The target is a bacterial nitroreductase family protein.

Target sequence: MSIFVIDADKCQRDGLCVADCPLAIIEMPDPKAPPRPTADAAELCIACGHCAAVCPHGALSLRAMPLEQMPAIREDWRLGPEQAEQFLRSRRSIRAYKKEPVEQDTLKRLIEVARYAPSGHNWQPVHWLVLSGREQLKSLSEIVIQWMHWMLKEQPQAAALMHMERVIARWQAGFDGILRGAPHVIMAHAPQADRTAPAACTIALTYLELMAPALGLGACWAGFFNAAAMFFPPMQKALDLPAGHTSFGAMMVGYPKVRYQRLPLRKEPSITWR

Starting minibinder sequence: GIEEMIERAKEEVENSDLTDKQKELMFQFIETFKEKYDKKGGKDDSDKEVEQFLKMFPFLMDFLQQ

Predicted starting complex, target first:
């Protein structure tokens, strides 16, 4: 049984699926017949769905990716260039959050968007840990503070570079420099040995961050939280990620206390035209 | 080897956009690793120092250059 489903009545033999397949596993040697898989298609296919997505007639799909489950692109929802520019430019790292928790379905919606992020060979290696609750997040943040005390003792230059002494002092004075009072943390994790995972997790978390304002949310990379997850065994034990996994990023998420009126300027890009 | 790794790390710091203070601390971090590595007599302790350096150095560079 082929990995492709082809409706010969709908197929107009445009050849778009042949041209767009990144592995060249769809061929059309007879222009009067529908396309067919190459002999090695089942071995080489990465299930990316390009073939189904590009077909203007709904004539071809992957058996494992039924056409009726693929949402159609709404042309009336395409952003104009100015709207797309502002969508991307207006992202800000939110460091002041309301205490109100975000509903679980809303957090899930962020992840459902993030799963559309590209990954090497369509591997989709990203796993998600969603952490909620004031007591849990405080307990984990206390472990991050324990890590910072350890760093001051064992790696004082790194602690100085990250200003850990100041973070600890402010924590002791009641300021949350770890999670900024955010009610949630969303962590992307994957097998440590997966060489595609660092980029895939970073891109997926970026998709999540970009989506957040559309839902009335703010987000910020939780750098100290993630660093403790990477380097500190007590934090790793508390997070209890699957065996062989590590965190490749963590995101604070919550309702922002502020909104912004202007786009801060950026450095001029360094561009070499060749 | 370890000497090539240290030299590449120093070169990366030198060529970075880090502030003079940040570069000074990064050089001290590299030198502290070198001193700890040179003083270790046991295999496991030396391997731990290398493993920690290989994770922490790129993390610090990324953290500072966001």

All structures and effects described here are predictions from computation, and none has been checked by experiment.

## Variant 1: Q22N+K36N

In the starting design, which is the first lead, binder residue Q22 rests against target L161, and K36 hydrogen-bonds to the target backbone at E154. Both lie in the binder's second helix. The Q22N+K36N variant's predicted grip on the target is looser than before. N22 still meets L161, but N36 makes no lasting contact. Asparagine is probably too short to replace the lysine's hydrogen bond, although either substitution could contribute to the loss.

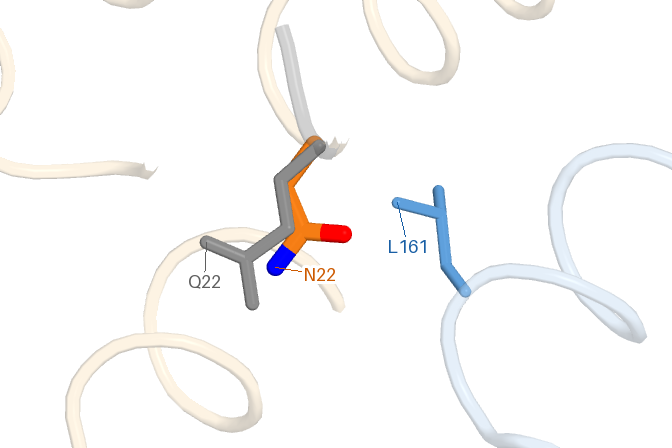
Q22N beside target L161, with the old side chain in gray, the new one in orange and target residues in blue. Throughout, dashed lines are the polar contacts of just the one model drawn; a bond that most other predictions lack is treated as absent in the text.

## Variant 2: Q28F+Q52E

Binder Q28 lies against target Q157, while Q52, in the third helix, grazes target W150 and Q155. The binder bearing Q28F+Q52E is predicted to engage the target far less tightly than the current lead does. F28 stays on Q157, E52 only brushes target F231, and binder F59 loses contact with target M230. A nonpolar ring beside an amide, or a charge beside an aromatic ring, may be a poor match, but these modest shifts do not explain so large a decline.

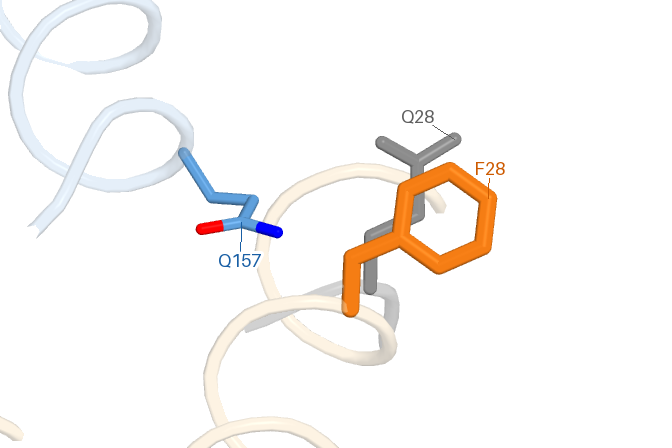
Q28F beside target Q157.

## Variant 3: L60F+F63H

In the third helix, L60 contacts target A158 and M162, and F63 contacts M162 and F224. As a result of L60F+F63H, predicted affinity decreases sharply. The complex cannot be modelled reliably, so the new contacts are unknown. Phenylalanine may be too bulky for the leucine's place, and histidine brings polar atoms to a hydrophobic patch.

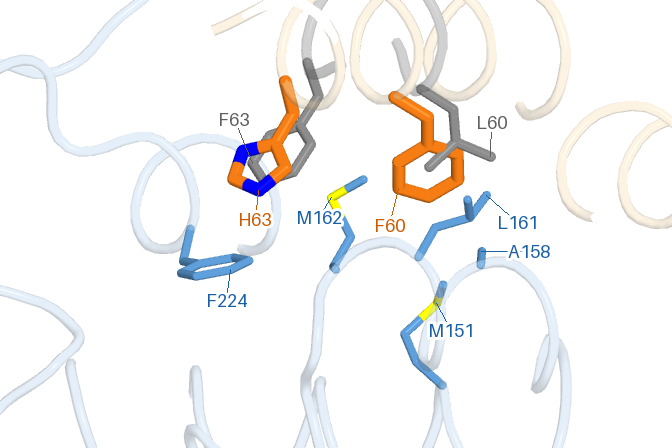
L60F+F63H among target M151, A158, L161, M162 and F224.

## Variant 4: K55I+L64Y

Binder K55 leans on target F231, and L64 on target L161. After K55I+L64Y, the binder is expected to bind much more loosely, and its placement becomes uncertain. Lysine can lay its flexible hydrocarbon stem along an aromatic ring, which the short, branched isoleucine may be unable to copy. Tyrosine could also crowd L161.

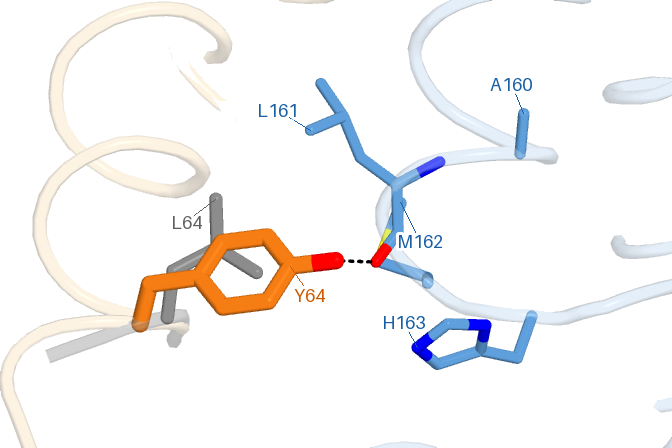
L64Y near target A160, L161, M162 and H163.

## Variant 5: Q52Y+F63A

Q52 sits at the fringe of the interface near target W150 and Q155, whereas F63 spans target M162 and F224. Against the target, the Q52Y+F63A variant is predicted to perform worse than the current lead. Y52 gains contact with Q155 and F231, but A63 reaches only M162, and binder F59 parts from M230. The added contact at the edge apparently fails to make up for the hydrophobic packing given up elsewhere.

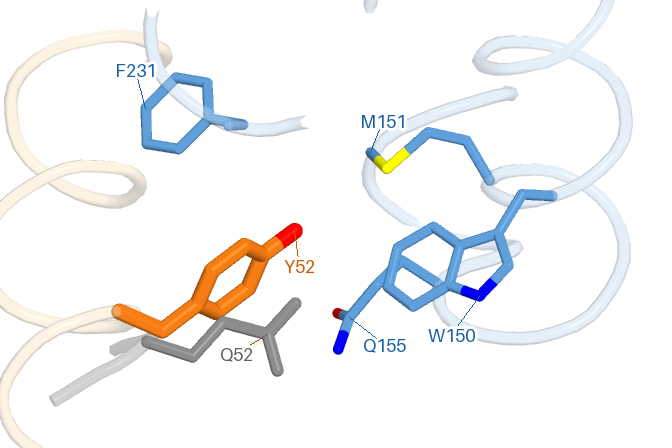
Q52Y near target W150, M151, Q155 and F231.

## Variant 6: L25Q+F63P

L25, in the second helix, covers target A160 and L161, and F63 lies against M162 and F224. The L25Q+F63P variant's modelled grip is far looser than before, and no dependable bound arrangement emerges. Each substitution has a plausible cost. Glutamine sets an amide against nonpolar side chains, while proline removes the aromatic ring and, lacking a backbone NH, tends to disrupt a helix.

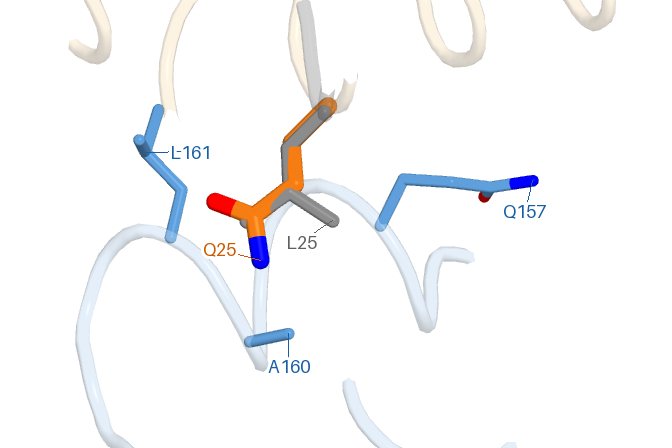
L25Q beside target Q157, A160 and L161.

## Variant 7: L25W+F59I

L25 meets target A160 and L161, while F59 nestles among target M162, A227, M230 and F231. The binder bearing L25W+F59I is computed to engage the target much less tightly than the current lead does. Its position on the target is too uncertain to assign contacts. Both new residues are hydrophobic, which points to shape as the problem: tryptophan is much larger than leucine, and isoleucine lacks the reach of phenylalanine.

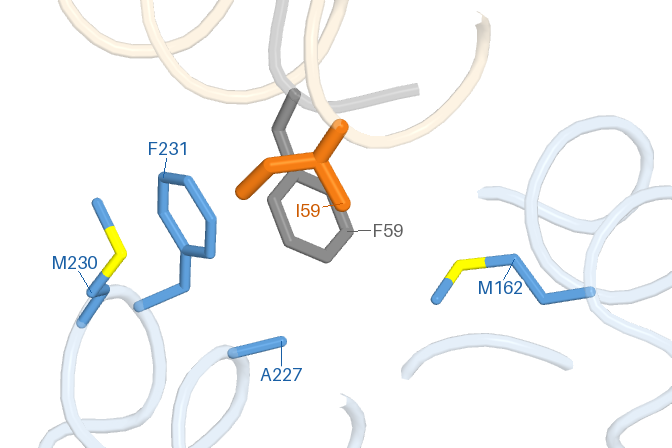
F59I among target M162, A227, M230 and F231.

## Variant 8: F59M+L64V

These substitutions replace F59, with its broad contact from target M162 to F231, and L64, which touches target L161. With F59M+L64V, predicted affinity roughly holds. M59 keeps M162, A227 and F231 but not M230, and V64 still meets L161. Long, flexible methionine can probably fill much of the ring's space, and a smaller aliphatic residue seems adequate at 64. With no clear gain, the starting design remains the lead.

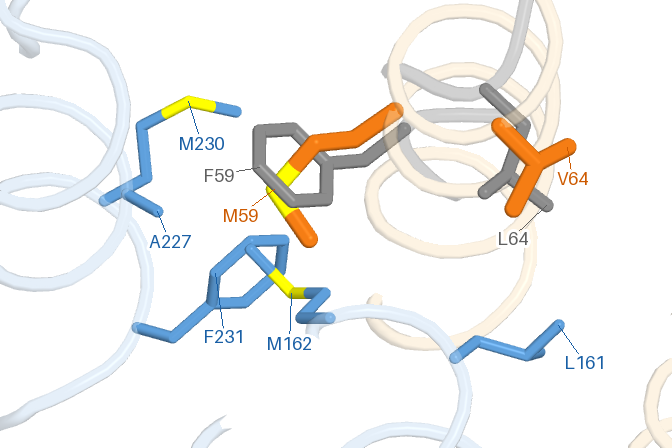
F59M+L64V with target L161, M162, A227, M230 and F231.

## Variant 9: L25Y+L60Y

Both leucines face the same target helix, L25 at A160 and L161, and L60 at A158 and M162. After L25Y+L60Y, the binder is predicted to bind far more loosely, and the model cannot settle on where it sits. As with L25W and L60F, an aromatic ring replaces a leucine, suggesting that at least one of these sites has little room to spare.

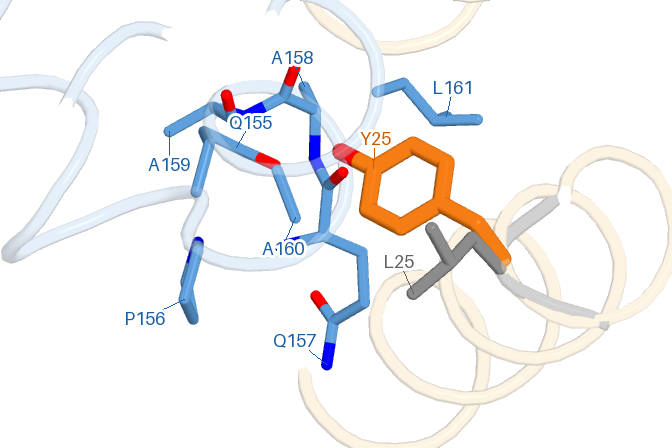
L25Y near target Q157, A158, A160 and L161, with the variant laid onto the earlier design's pose.

## Variant 10: F29W+F57Y

F29, in the second helix, rests on target A158, while F57, in the third, has no regular contact with the target. The F29W+F57Y variant is predicted to perform better than the current lead. W29 preserves the A158 contact and adds a hydrogen bond to Q155, in a target loop, while Y57 stays out of the interface. Tryptophan offers both a nonpolar face and an NH donor, which plausibly explains the gain, though an indirect effect of Y57 cannot be excluded. This variant becomes the current lead, and both substitutions carry forward.

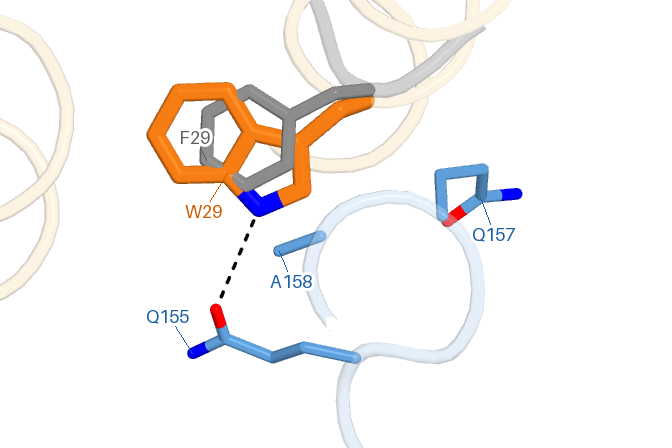
F29W beside target Q155, Q157 and A158.

## Variant 11: L25V+T32V

In the new lead, L25 touches target Q157, A160 and L161. T32, which hydrogen-bonded to Q157 in the starting design, now only skims it. The L25V+T32V variant's predicted grip is looser than before. V25 retains Q157 and L161 but falls short of A160, and V32 remains marginal. The shorter side chain at 25 may cover the target less well, and valine is also a weaker helix former than leucine.

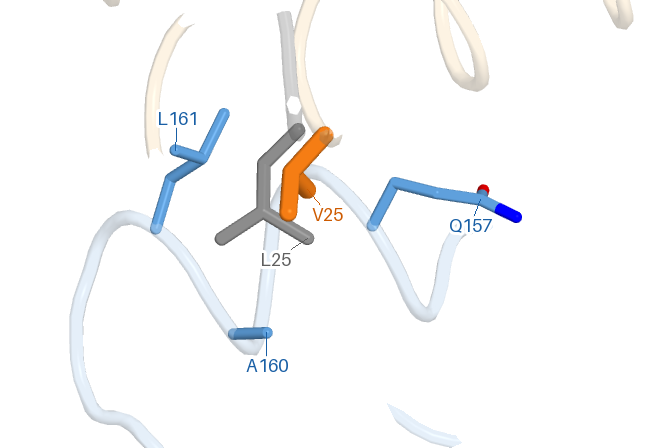
L25V beside target Q157, A160 and L161.

## Variant 12: Q22F+M56F

Q22 borders target L161, and M56 fits against target M151 and F231. The binder bearing Q22F+M56F is expected to engage the target far less tightly than the current lead does, and no trustworthy model of the complex results. Both original side chains can bend to follow a surface. Rigid rings may clash at either site, even though the neighboring target residues are hydrophobic.

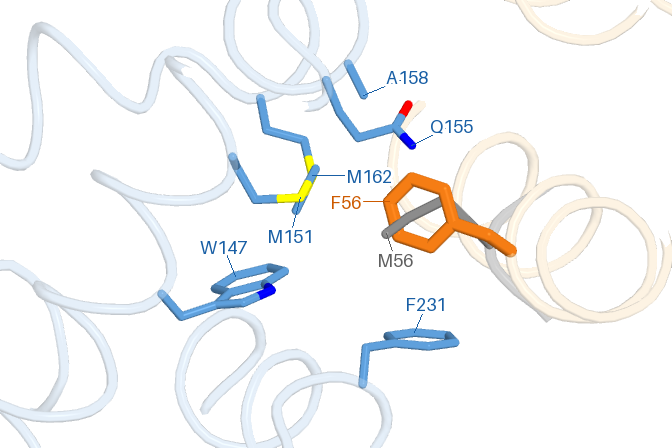
M56F near target W147, M151, M162 and F231.

## Variant 13: Q52M+F59H

Q52 makes glancing contact with target Q155, and in this lead F59 lies against target A227, M230 and F231. As a result of Q52M+F59H, computed affinity decreases. M52 picks up F231, but H59 keeps only F231 among the phenylalanine's partners. Given that methionine was tolerated at 59, this site probably needs nonpolar reach more than it needs a ring.

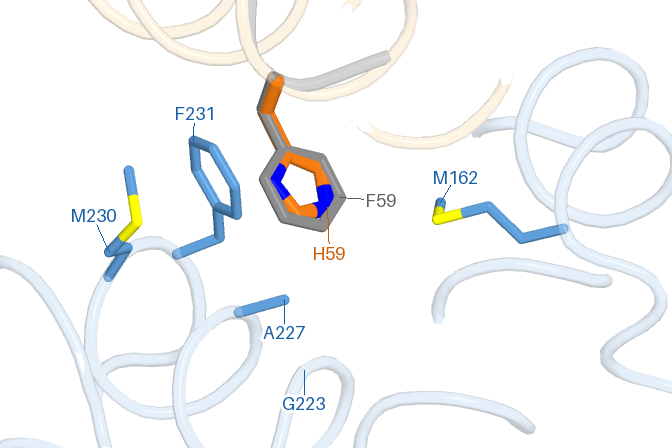
F59H among target M162, A227, M230 and F231.

## Variant 14: K55N+L60Y

K55 lies along target F231, and L60 sits against target A158 and M162. After K55N+L60Y, the binder is predicted to bind much more loosely, with no reliable placement. Every variant with an aromatic residue at 60 has behaved this way, which supports a size limit there, although each carries a second substitution. Here asparagine also removes the long stem that met F231.

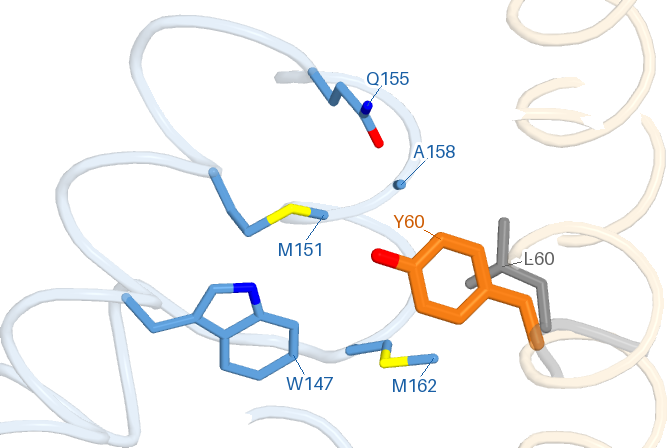
L60Y near target W147, M151, A158 and M162.

## Variant 15: L60M+F63A

L60 and F63 share target M162, with L60 also touching A158 and F63 also touching F224. Against the target, the L60M+F63A variant is modelled as performing worse than the current lead. M60 keeps the leucine's partners and adds L161, whereas A63 loses F224 and scarcely reaches M162. Flexible methionine seems to fit at 60, so the missing ring at 63 is the likelier cause, in keeping with variant 5.

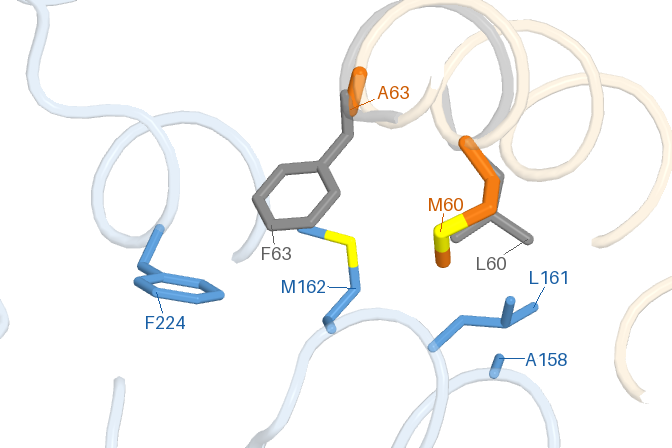
L60M+F63A with target A158, L161, M162 and F224.

## Variant 16: L25H+K36R

L25 spans target Q157, A160 and L161, while K36 has only a faint contact with target E154 in this lead. The L25H+K36R variant's predicted grip is much looser than before. H25 touches L161 alone, and R36 just brushes Q155. Since arginine keeps the charge at a peripheral position, the loss more plausibly comes from histidine, a polar ring that covers less of the leucine's site.

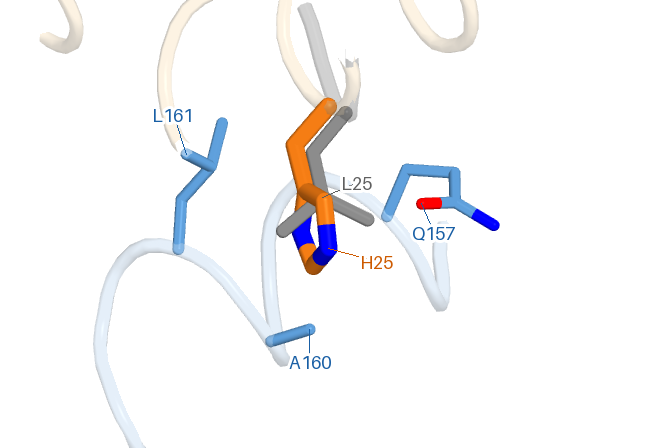
L25H beside target Q157, A160 and L161.

## Variant 17: L25I+F63M

L25 covers target Q157, A160 and L161, and F63 bridges target M162 and F224. The binder bearing L25I+F63M is predicted to engage the target far less tightly than the current lead does. I25 loses A160 and M63 loses F224. Binder T32 regains its hydrogen bond to Q157, while Q28 slips off that residue. Even conservative replacements seem to miss contacts that the original shapes make, though this does not explain why the decline exceeds those seen with the smaller V25 or A63.

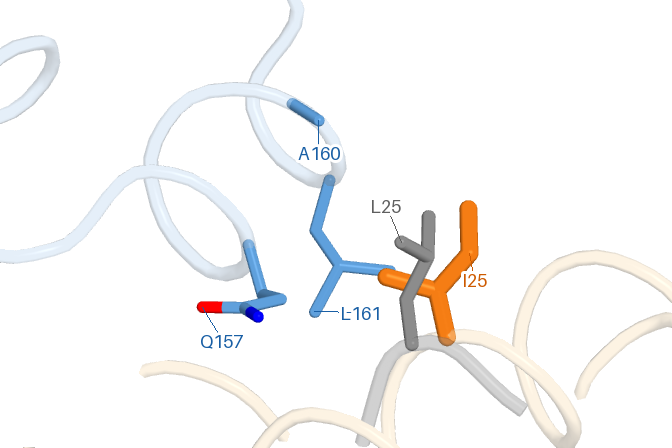
L25I beside target Q157, A160 and L161.

## Variant 18: T32A+P58H

T32 only skims target Q157, and P58, in the third helix, makes no lasting contact with the target. As a result of T32A+P58H, predicted affinity increases. Neither A32 nor H58 has a stable target contact, although binder L60 now also reaches L161. The benefit may be indirect: alanine favors a helix more than threonine does, and replacing proline restores a backbone NH. The two effects cannot be separated. Both substitutions are kept, and this variant becomes the lead.

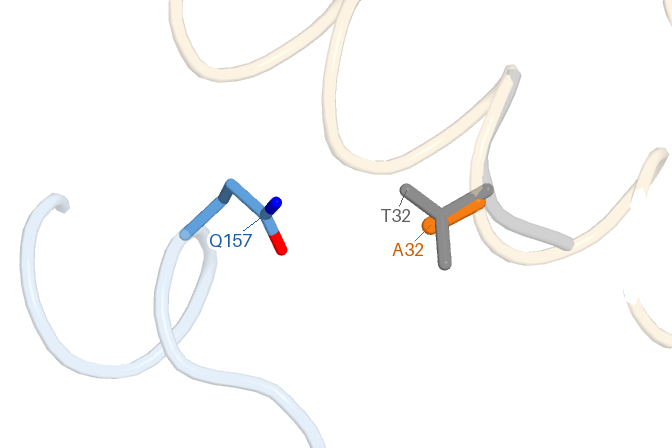
T32A near target Q157.

## The resulting design

The best design overall is variant 18, which carries F29W+T32A+F57Y+P58H. It is predicted to bind more tightly than the starting design, and its interface is modelled with confidence.

Final sequence: GIEEMIERAKEEVENSDLTDKQKELMFQWIEAFKEKYDKKGGKDDSDKEVEQFLKMYHFLMDFLQQ

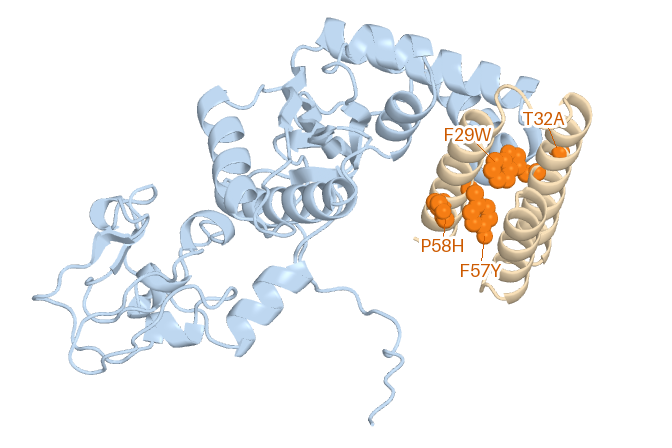
The final complex, with the target in pale blue, the binder in pale orange and the side chains that differ from the start as orange spheres.

## What the target favors

The predictions favor closely fitted hydrophobic side chains over target A158, A160, L161 and M162 and the neighboring M151, F224, A227 and F231. Because substitutions were made in pairs, the preferences at single positions are inferences.

In the binder's second helix, leucine is favored at 25, where no replacement with a modelled contact keeps A160. Q22 and M26 flank target L161, and Q28 meets Q157. Tryptophan suits 29, where it can both cover A158 and hydrogen-bond to Q155.

In the third helix, flexible K55 and M56 lie against target F231. Position 59 favors a long nonpolar side chain, phenylalanine or methionine. Position 60 favors leucine and may accept methionine, 63 favors phenylalanine for its reach to F224, and 64 takes leucine or valine. Just outside the interface, the predictions favor A32 and H58 together, perhaps for their effect on the helices.

The predictions weigh against aromatic rings at 22, 25, 28, 56, 60 and 64, polar residues at 25, 59 and 63, and shortening the side chain at 55 or 63. Extra contact at peripheral position 52 does not appear to repay lost packing in the center.